The target is a thioredoxin domain-containing protein from Cytophagales, and the sequence used here may be just one domain of it.

Target sequence: MKLKKLLIFTSLIVGMAACGPKQMKNAPAFTFENVAGKKQSLTDFKGKYVLLHFWTTACRSCRKDFPKIEEYYGEIKGKEFELVAINVGEGLKASEKFQKKFGLTFPMLGDVQGVTEDLYNLEAFPTNVFIAPDGKIIRTIVGPVIDKNQVEVVINQHKKKG

The starting design is a 92-residue minibinder: MSWEEKLRELERVIEEEFRALRRIVSEEDAEYLEAAFEQLKNYLKRRQNGREAERALERLYRRFMEEMPEFNNPEVERRFVRVFEQARRIFR

The target's site is mostly loops, around residues 56–59, 89–91, 112–114 and 121–125. Nearby helices add positive charge (Arg60, Arg63, Lys97) and negative charge (Glu117, Asp118), and the binder meets this surface with its second and third helices. The structures are all models, so every effect on binding is a prediction rather than a measurement.

Each mutant edits the current lead, meaning the best binder so far, and is compared with it.

## Mutant 1: Gln48Arg

Gln48 sits in the binder's loop after helix 2 and has no lasting contact with the target. Against the current lead, Gln48Arg is predicted to leave binding about the same. The arginine finds no partner either, so the added charge is probably too far away to matter.

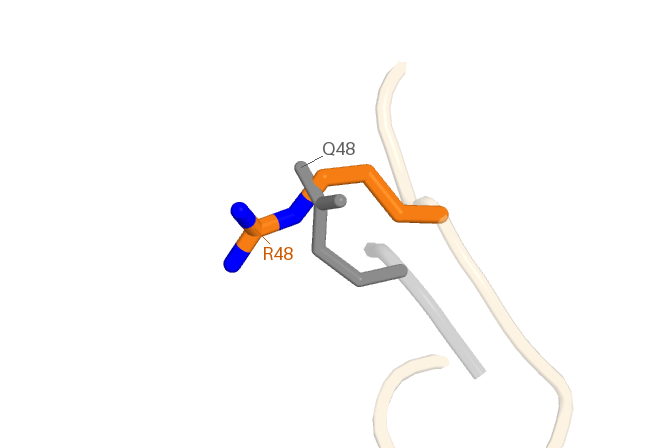
Gln48Arg with no target residue near enough to draw; close-ups show the old side chain in gray, the new one in orange and target residues in blue. These views use one predicted model apiece and draw its polar contacts as dashes; the text counts only contacts that most of the models share.

## Mutant 2: Arg46Met

Arg46, late in helix 2, lies against the target's Gln113 and hydrogen bonds to the backbone of Gln113 and Gly114. Arg46Met comes out as probably indistinguishable from the current lead in predicted binding. Methionine keeps the contact with Gln113 and gives up the hydrogen bonds, which suggests they add little in this design. Arg46 stays.

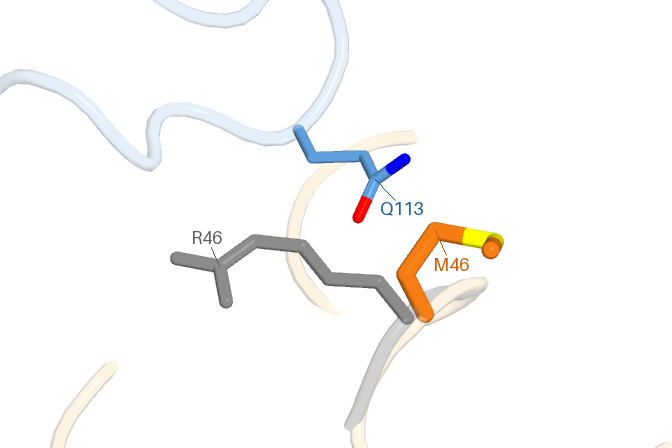
Arg46Met beside the target's Gln113, with the old binder laid onto the new pose.

## Mutant 3: Glu31Tyr

Glu31, on helix 2, forms a salt bridge with the target's Lys97. Under Glu31Tyr, predicted binding is essentially unaffected. The ring rests against the target's Thr57 and Lys97, and the binder's Tyr32 and Glu67 gain contacts while its Gln39 loses a hydrogen bond to the target's Thr56. New packing may roughly pay for the lost polar interactions. The edit is not kept.

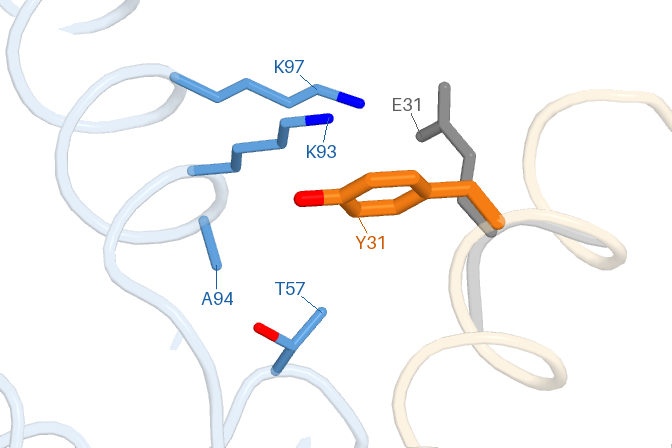
Glu31Tyr with the target's Thr57, Lys93, Ala94 and Lys97.

## Mutant 4: Tyr43Asn

Tyr43, on helix 2, covers the target's Gly89, Gly114 and Glu117 and hydrogen bonds to that glutamate. Honestly, the Tyr43Asn mutant looks like a large improvement in the prediction, and it becomes the current lead.

Asparagine only grazes Glu117, but contacts appear elsewhere. The binder's Glu28 settles against the target's Arg63, Ala35 meets the target's Glu90, and Arg47 forms a salt bridge with the target's Asp118. The likely explanation is that the bulky ring was propping the helix away from the surface. A residue can make several contacts and still get in the way.

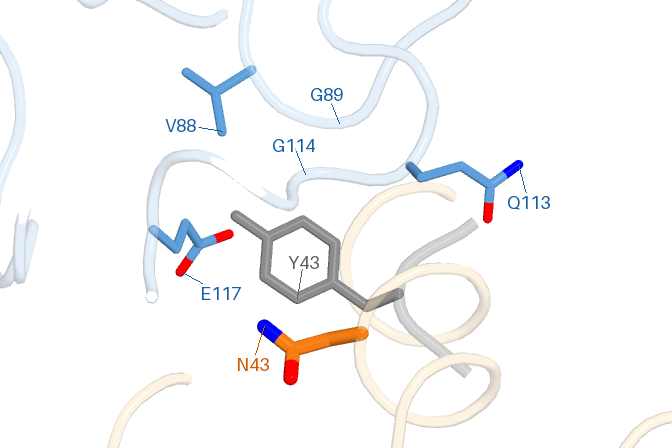
Tyr43Asn with the target's Val88, Gly89, Gln113, Gly114 and Glu117.

## Mutant 5: Arg47Ser

Arg47, in the loop after helix 2, makes that new salt bridge to the target's Asp118. For Arg47Ser, the predicted outcome is no real change in affinity.

Serine makes no stable contact. The binder's Arg59 and Glu67 also lose salt bridges and Gln39 leaves the target's Gly89, while the binder's Arg63 gains a hydrogen bond to the backbone of the target's Glu123. The bridge from position 47 seems dispensable, perhaps because water competes for it. The current lead keeps Arg47.

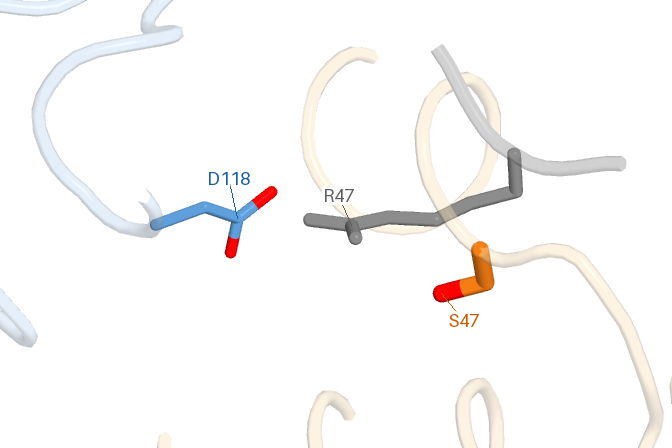
Arg47Ser and the target's Asp118.

## Mutant 6: Glu28His and Phe64Val

Glu28, early in helix 2, leans on the target's Arg63 and forms a salt bridge with it. Phe64, on helix 3, touches the target's Ala58. Against the current lead, Glu28His with Phe64Val is predicted to make a far poorer binder.

The model cannot place this mutant reliably on the target. Losing the acid could matter, as could shrinking a large hydrophobic side chain, but the two effects cannot be separated.

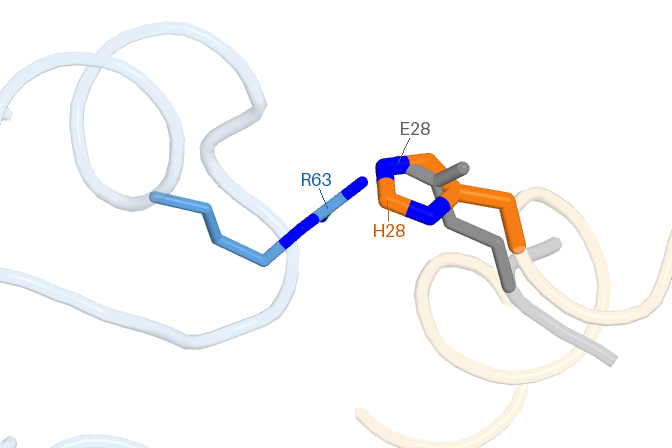
Glu28His and the target's Arg63.

## Mutant 7: Glu31Gln

In the current lead, Glu31 forms salt bridges with the target's Arg63 and Lys97. Glu31Gln comes out as probably looser in predicted binding, and is dropped.

Glutamine keeps only a hydrogen bond to Lys97, and the binder's Gln39 and Phe64 lose contact with the target's Gly89 and Ala58, respectively. Since the shape hardly changes, the missing charge is the likely cause. Tyrosine was tolerated here, but in an earlier design and with a ring that could offer packing in exchange.

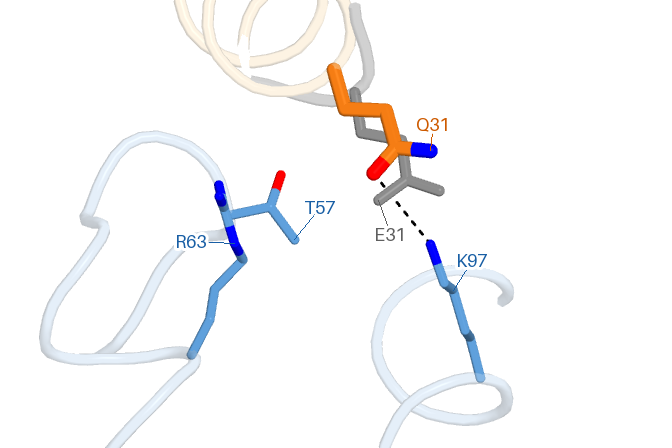
Glu31Gln with the target's Thr57, Arg63 and Lys97.

## Mutant 8: Glu28Arg and Arg47Tyr

Glu28 pairs with the target's Arg63, and Arg47 with the target's Asp118. Under Glu28Arg and Arg47Tyr, predicted binding is much worse, and no trustworthy bound arrangement emerges.

Since serine was tolerated at 47, suspicion falls on placing a positive charge beside the target's arginines. That remains an inference, because tyrosine is much larger than serine and could cause trouble of its own.

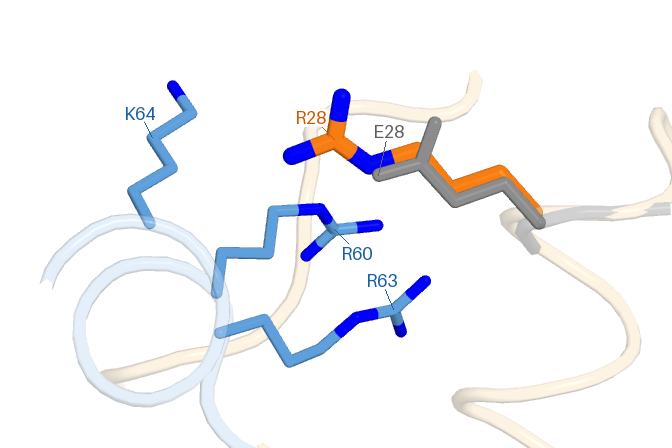
Glu28Arg with the target's Arg60, Arg63 and Lys64, with the mutant laid onto the earlier design's pose.

## Mutant 9: Arg59Lys and Arg63Ile

Both positions are on the binder's helix 3. Arg59 forms a salt bridge with the target's Asp118, while the binder's Arg63 pairs with the target's Glu117 and touches Phe125. The Arg59Lys and Arg63Ile mutant looks like an improvement in the model, and both edits enter the current lead.

Lys59 hydrogen bonds to the backbone of the target's Glu117 and Leu122 and lies along Glu123. Ile63 nestles against the target's Glu123 and Phe125. On helix 2, Tyr32 leaves the target's Arg60, but Gln39 draws close to the target's Thr56 and Val88, hydrogen bonding to the Val88 backbone.

Lysine's compact charged tip suits backbone carbonyls, and isoleucine is a natural neighbor for an aromatic ring. Together they may fit this loop more closely than the arginines did, though neither can be credited alone.

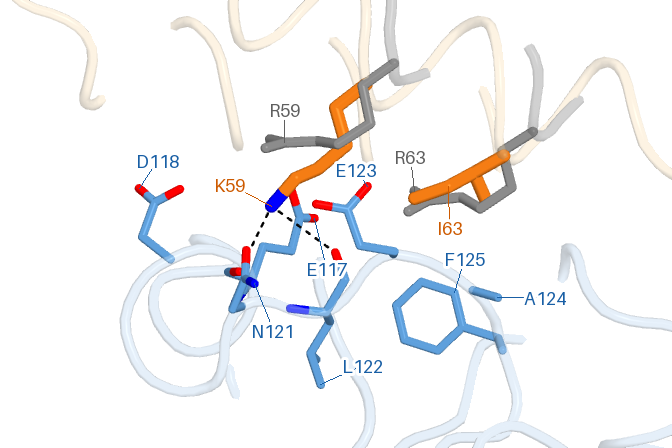
Arg59Lys and Arg63Ile with the target's Glu117, Asp118 and the loop from Asn121 to Phe125.

## Mutant 10: Ala56Leu

The binder's Ala56, on helix 3, has no persistent contact with the target. For Ala56Leu, the predicted outcome is a large loss of affinity, with no dependable placement of the binder. Target contacts do not explain this. One possibility is that leucine disturbs how the binder's own helices fit together.

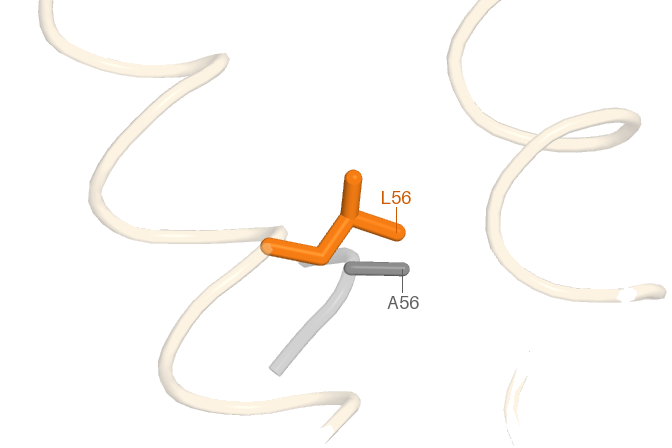
Ala56Leu, with no target residue near enough to draw.

## Mutant 11: Ala36Met and Asn43Met

On helix 2, Ala36 just brushes the target's Ala58, and Asn43 now hydrogen bonds to the target's Glu117. Against the current lead, Ala36Met with Asn43Met is predicted to give a poorer binder.

Met36 sits against Ala58, and Met43 meets the target's Gly114 without replacing the hydrogen bond. The binder's Tyr32 and Arg47 gain contacts, but Glu28 loses its bridge to the target's Arg63, and Ala35 and Gln39 lose some packing. Added bulk may be shifting the helix, although this mutant cannot say which methionine is responsible.

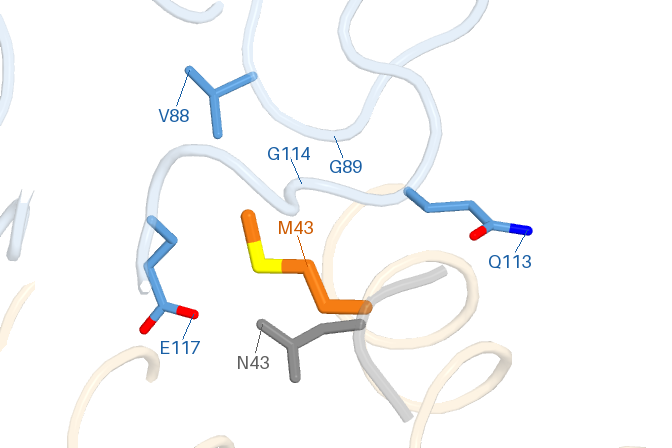
Asn43Met with the target's Val88, Gly89, Gln113, Gly114 and Glu117.

## Mutant 12: Ala36Met and Glu38Ile

Ala36 is in faint contact with the target's Ala58. Glu38, also on helix 2, lies against the target's Glu90 and hydrogen bonds to the Gly91 backbone. Ala36Met with Glu38Ile comes out as probably level with the current lead in predicted binding, and neither edit is kept.

Met36 again reaches Ala58, while Ile38 only skims the target's Gly89 and Glu90. The binder's Tyr32 gains packing against the target's Arg60 and Arg63, which may offset lost polar contacts from Glu28, Glu38 and Gln39. Since Met36 is tolerated here, Met43 becomes the stronger suspect in the previous mutant.

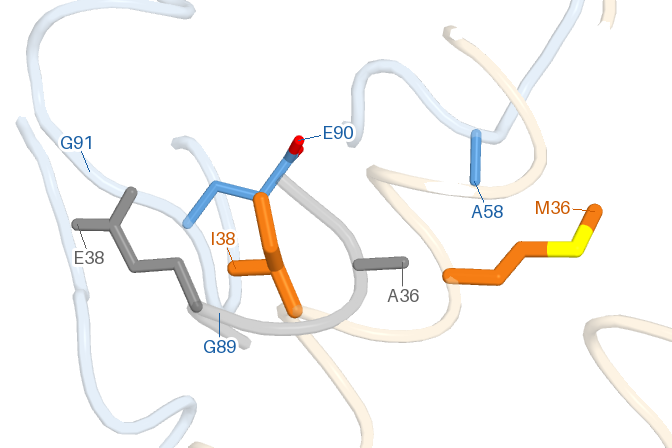
Glu38Ile and Ala36Met with the target's Ala58, Gly89, Glu90 and Gly91.

## Mutant 13: Glu31Asp and Gln39Ile

Glu31 bridges the target's Arg63 and Lys97. Gln39, midway along helix 2, fits against the target's Thr56, Val88 and Gly89, hydrogen bonding to Thr56 and the Val88 backbone. Under Glu31Asp and Gln39Ile, predicted binding is largely unaffected, so the current lead stands.

The shorter Asp31 keeps only the bridge to Lys97. Ile39 makes no hydrogen bonds but sits against the target's Thr56, Gly89 and Glu90. Retaining the charge at 31 and a moderate size at 39 may be enough, though opposing effects could also be cancelling.

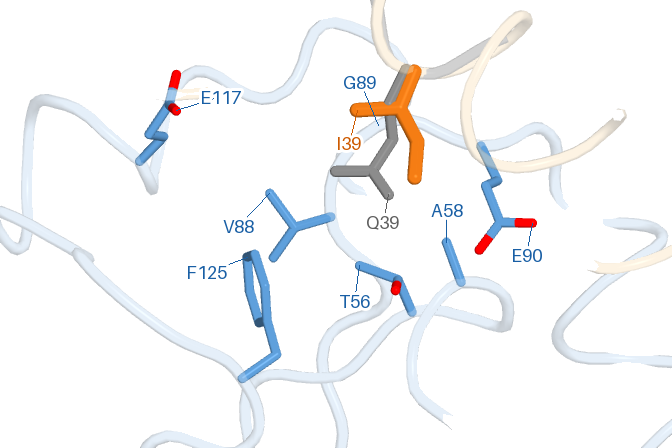
Gln39Ile with the target's Thr56, Ala58, Val88, Gly89, Glu90, Glu117 and Phe125.

## Mutant 14: Glu31Arg and Gln39Tyr

Again the starting point is Glu31 paired with the target's Arg63 and Lys97, and Gln39 tucked against its Thr56, Val88 and Gly89. Honestly, the Glu31Arg and Gln39Tyr mutant looks like a big step backward in the prediction.

Arg31 puts a positive charge close to Lys97. Tyr39 touches Val88 and Gly89 and extends to the target's Phe125 and Glu117, hydrogen bonding to the latter. Despite gains at the binder's Tyr32 and Arg46, Glu28 loses its salt bridge and Ala35 leaves the target's Ala58 and Glu90. Repulsion at 31, a ring wedged in at 39, or both could be responsible.

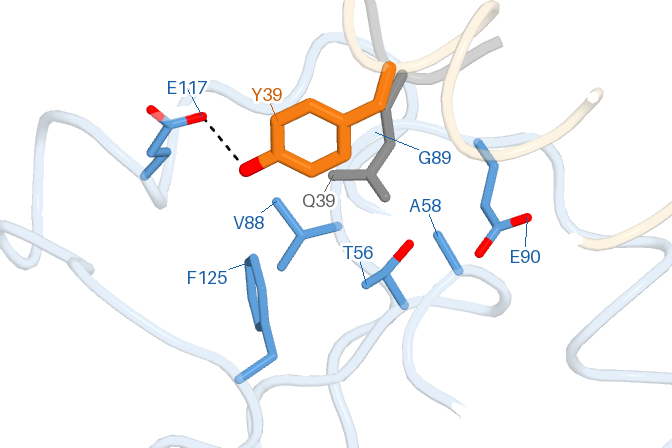
Gln39Tyr with the target's Thr56, Ala58, Val88, Gly89, Glu90, Glu117 and Phe125.

## Mutant 15: Ala56Leu and Phe71Ile

On the binder's helix 3, Ala56 makes no regular target contact, and Phe71 rests against the target's Arg60. For Ala56Leu with Phe71Ile, the predicted outcome is a large loss of affinity, with no reliable bound structure. Ala56Leu did the same alone, so this says little about position 71.

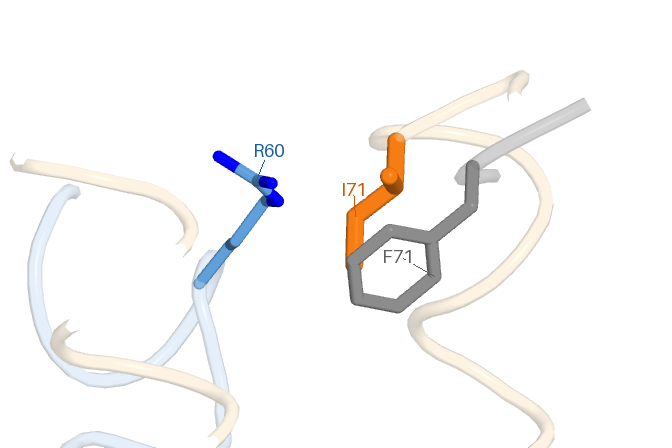
Phe71Ile and the target's Arg60.

## Mutant 16: Glu38Gln

Glu38 touches the target's Glu90 and hydrogen bonds to the backbone of Gly91. Against the current lead, Glu38Gln is predicted to give a poorer binder.

Glutamine makes only glancing contact with the target's Gly89. A carboxylate may be the better acceptor for a backbone NH. Isoleucine also lost this bond without a net penalty, but it came with Ala36Met, which may have compensated.

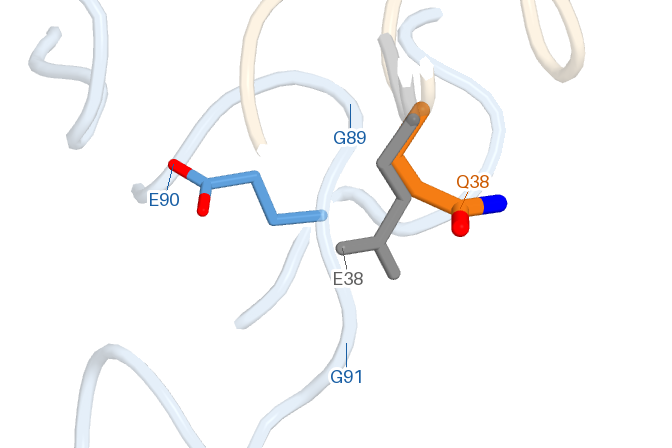
Glu38Gln with the target's Gly89, Glu90 and Gly91.

## Mutant 17: Asn43Met

Asn43 hydrogen bonds to the target's Glu117, and this time it is edited alone. Asn43Met comes out as probably far looser than the current lead in predicted binding.

Methionine presses against the target's Gly114 and Glu117. The binder's Tyr32, Arg47 and Lys59 gain contacts, but Glu28 and Glu31 both lose their bridges to the target's Arg63, and Ala35 leaves the target's Ala58. As with tyrosine, a larger side chain here seems to unseat the rest of helix 2. The contacts do not clearly explain why the penalty was milder alongside Ala36Met.

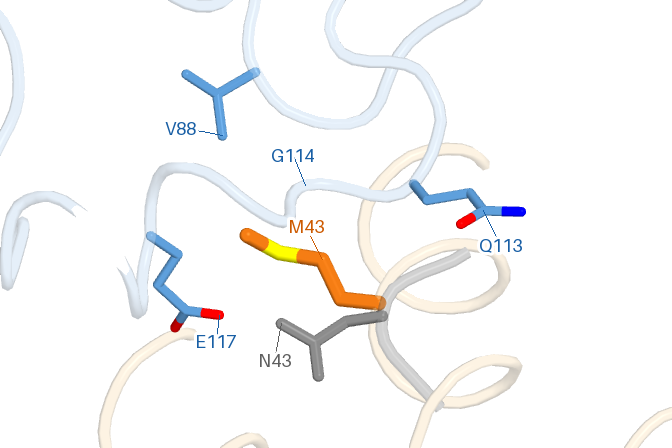
Asn43Met with the target's Val88, Gln113, Gly114 and Glu117.

## The final design

The best design overall is mutant 9, carrying Tyr43Asn, Arg59Lys and Arg63Ile. It is predicted to bind far better than the starting design, and its interface is modeled with confidence.

Final sequence: MSWEEKLRELERVIEEEFRALRRIVSEEDAEYLEAAFEQLKNNLKRRQNGREAERALEKLYRIFMEEMPEFNNPEVERRFVRVFEQARRIFR

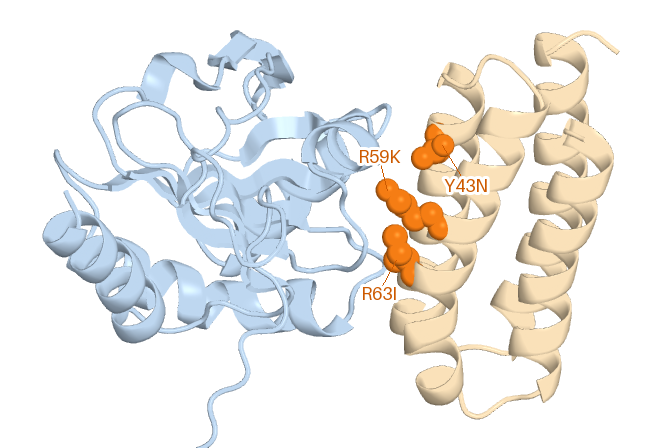
The whole final complex, with the target in pale blue, the binder in pale orange and side chains that differ from the start as orange spheres.

## What this target wants

The predictions favor a closely seated helix 2. The clearest preference is at binder position 43, where small, polar asparagine beside the target's Gly114 and Glu117 outperforms tyrosine and methionine. Position 39 appears to suit a medium-sized side chain, and glutamate at 38 is preferred over glutamine by the target's Gly91.

Facing the target's Arg60, Arg63 and Lys97, the favored design presents acids at 28, 29, 31 and 67, with the most direct evidence at 31. On helix 3, the predictions favor Lys59 and Ile63 as a pair against the target's loop from Leu122 to Phe125. The binder's Tyr32, Ala35, Phe64 and Phe71 add packing and Asn42 adds backbone hydrogen bonds, though none was tested alone. Positions 46, 47 and 48 tolerated the single edits tried.

The models argue against bulk at 43 and leucine at 56. Less certainly, since these came in paired edits, they also disfavor positive charge at 28 or 31, a large ring at 39 and a small side chain at 64.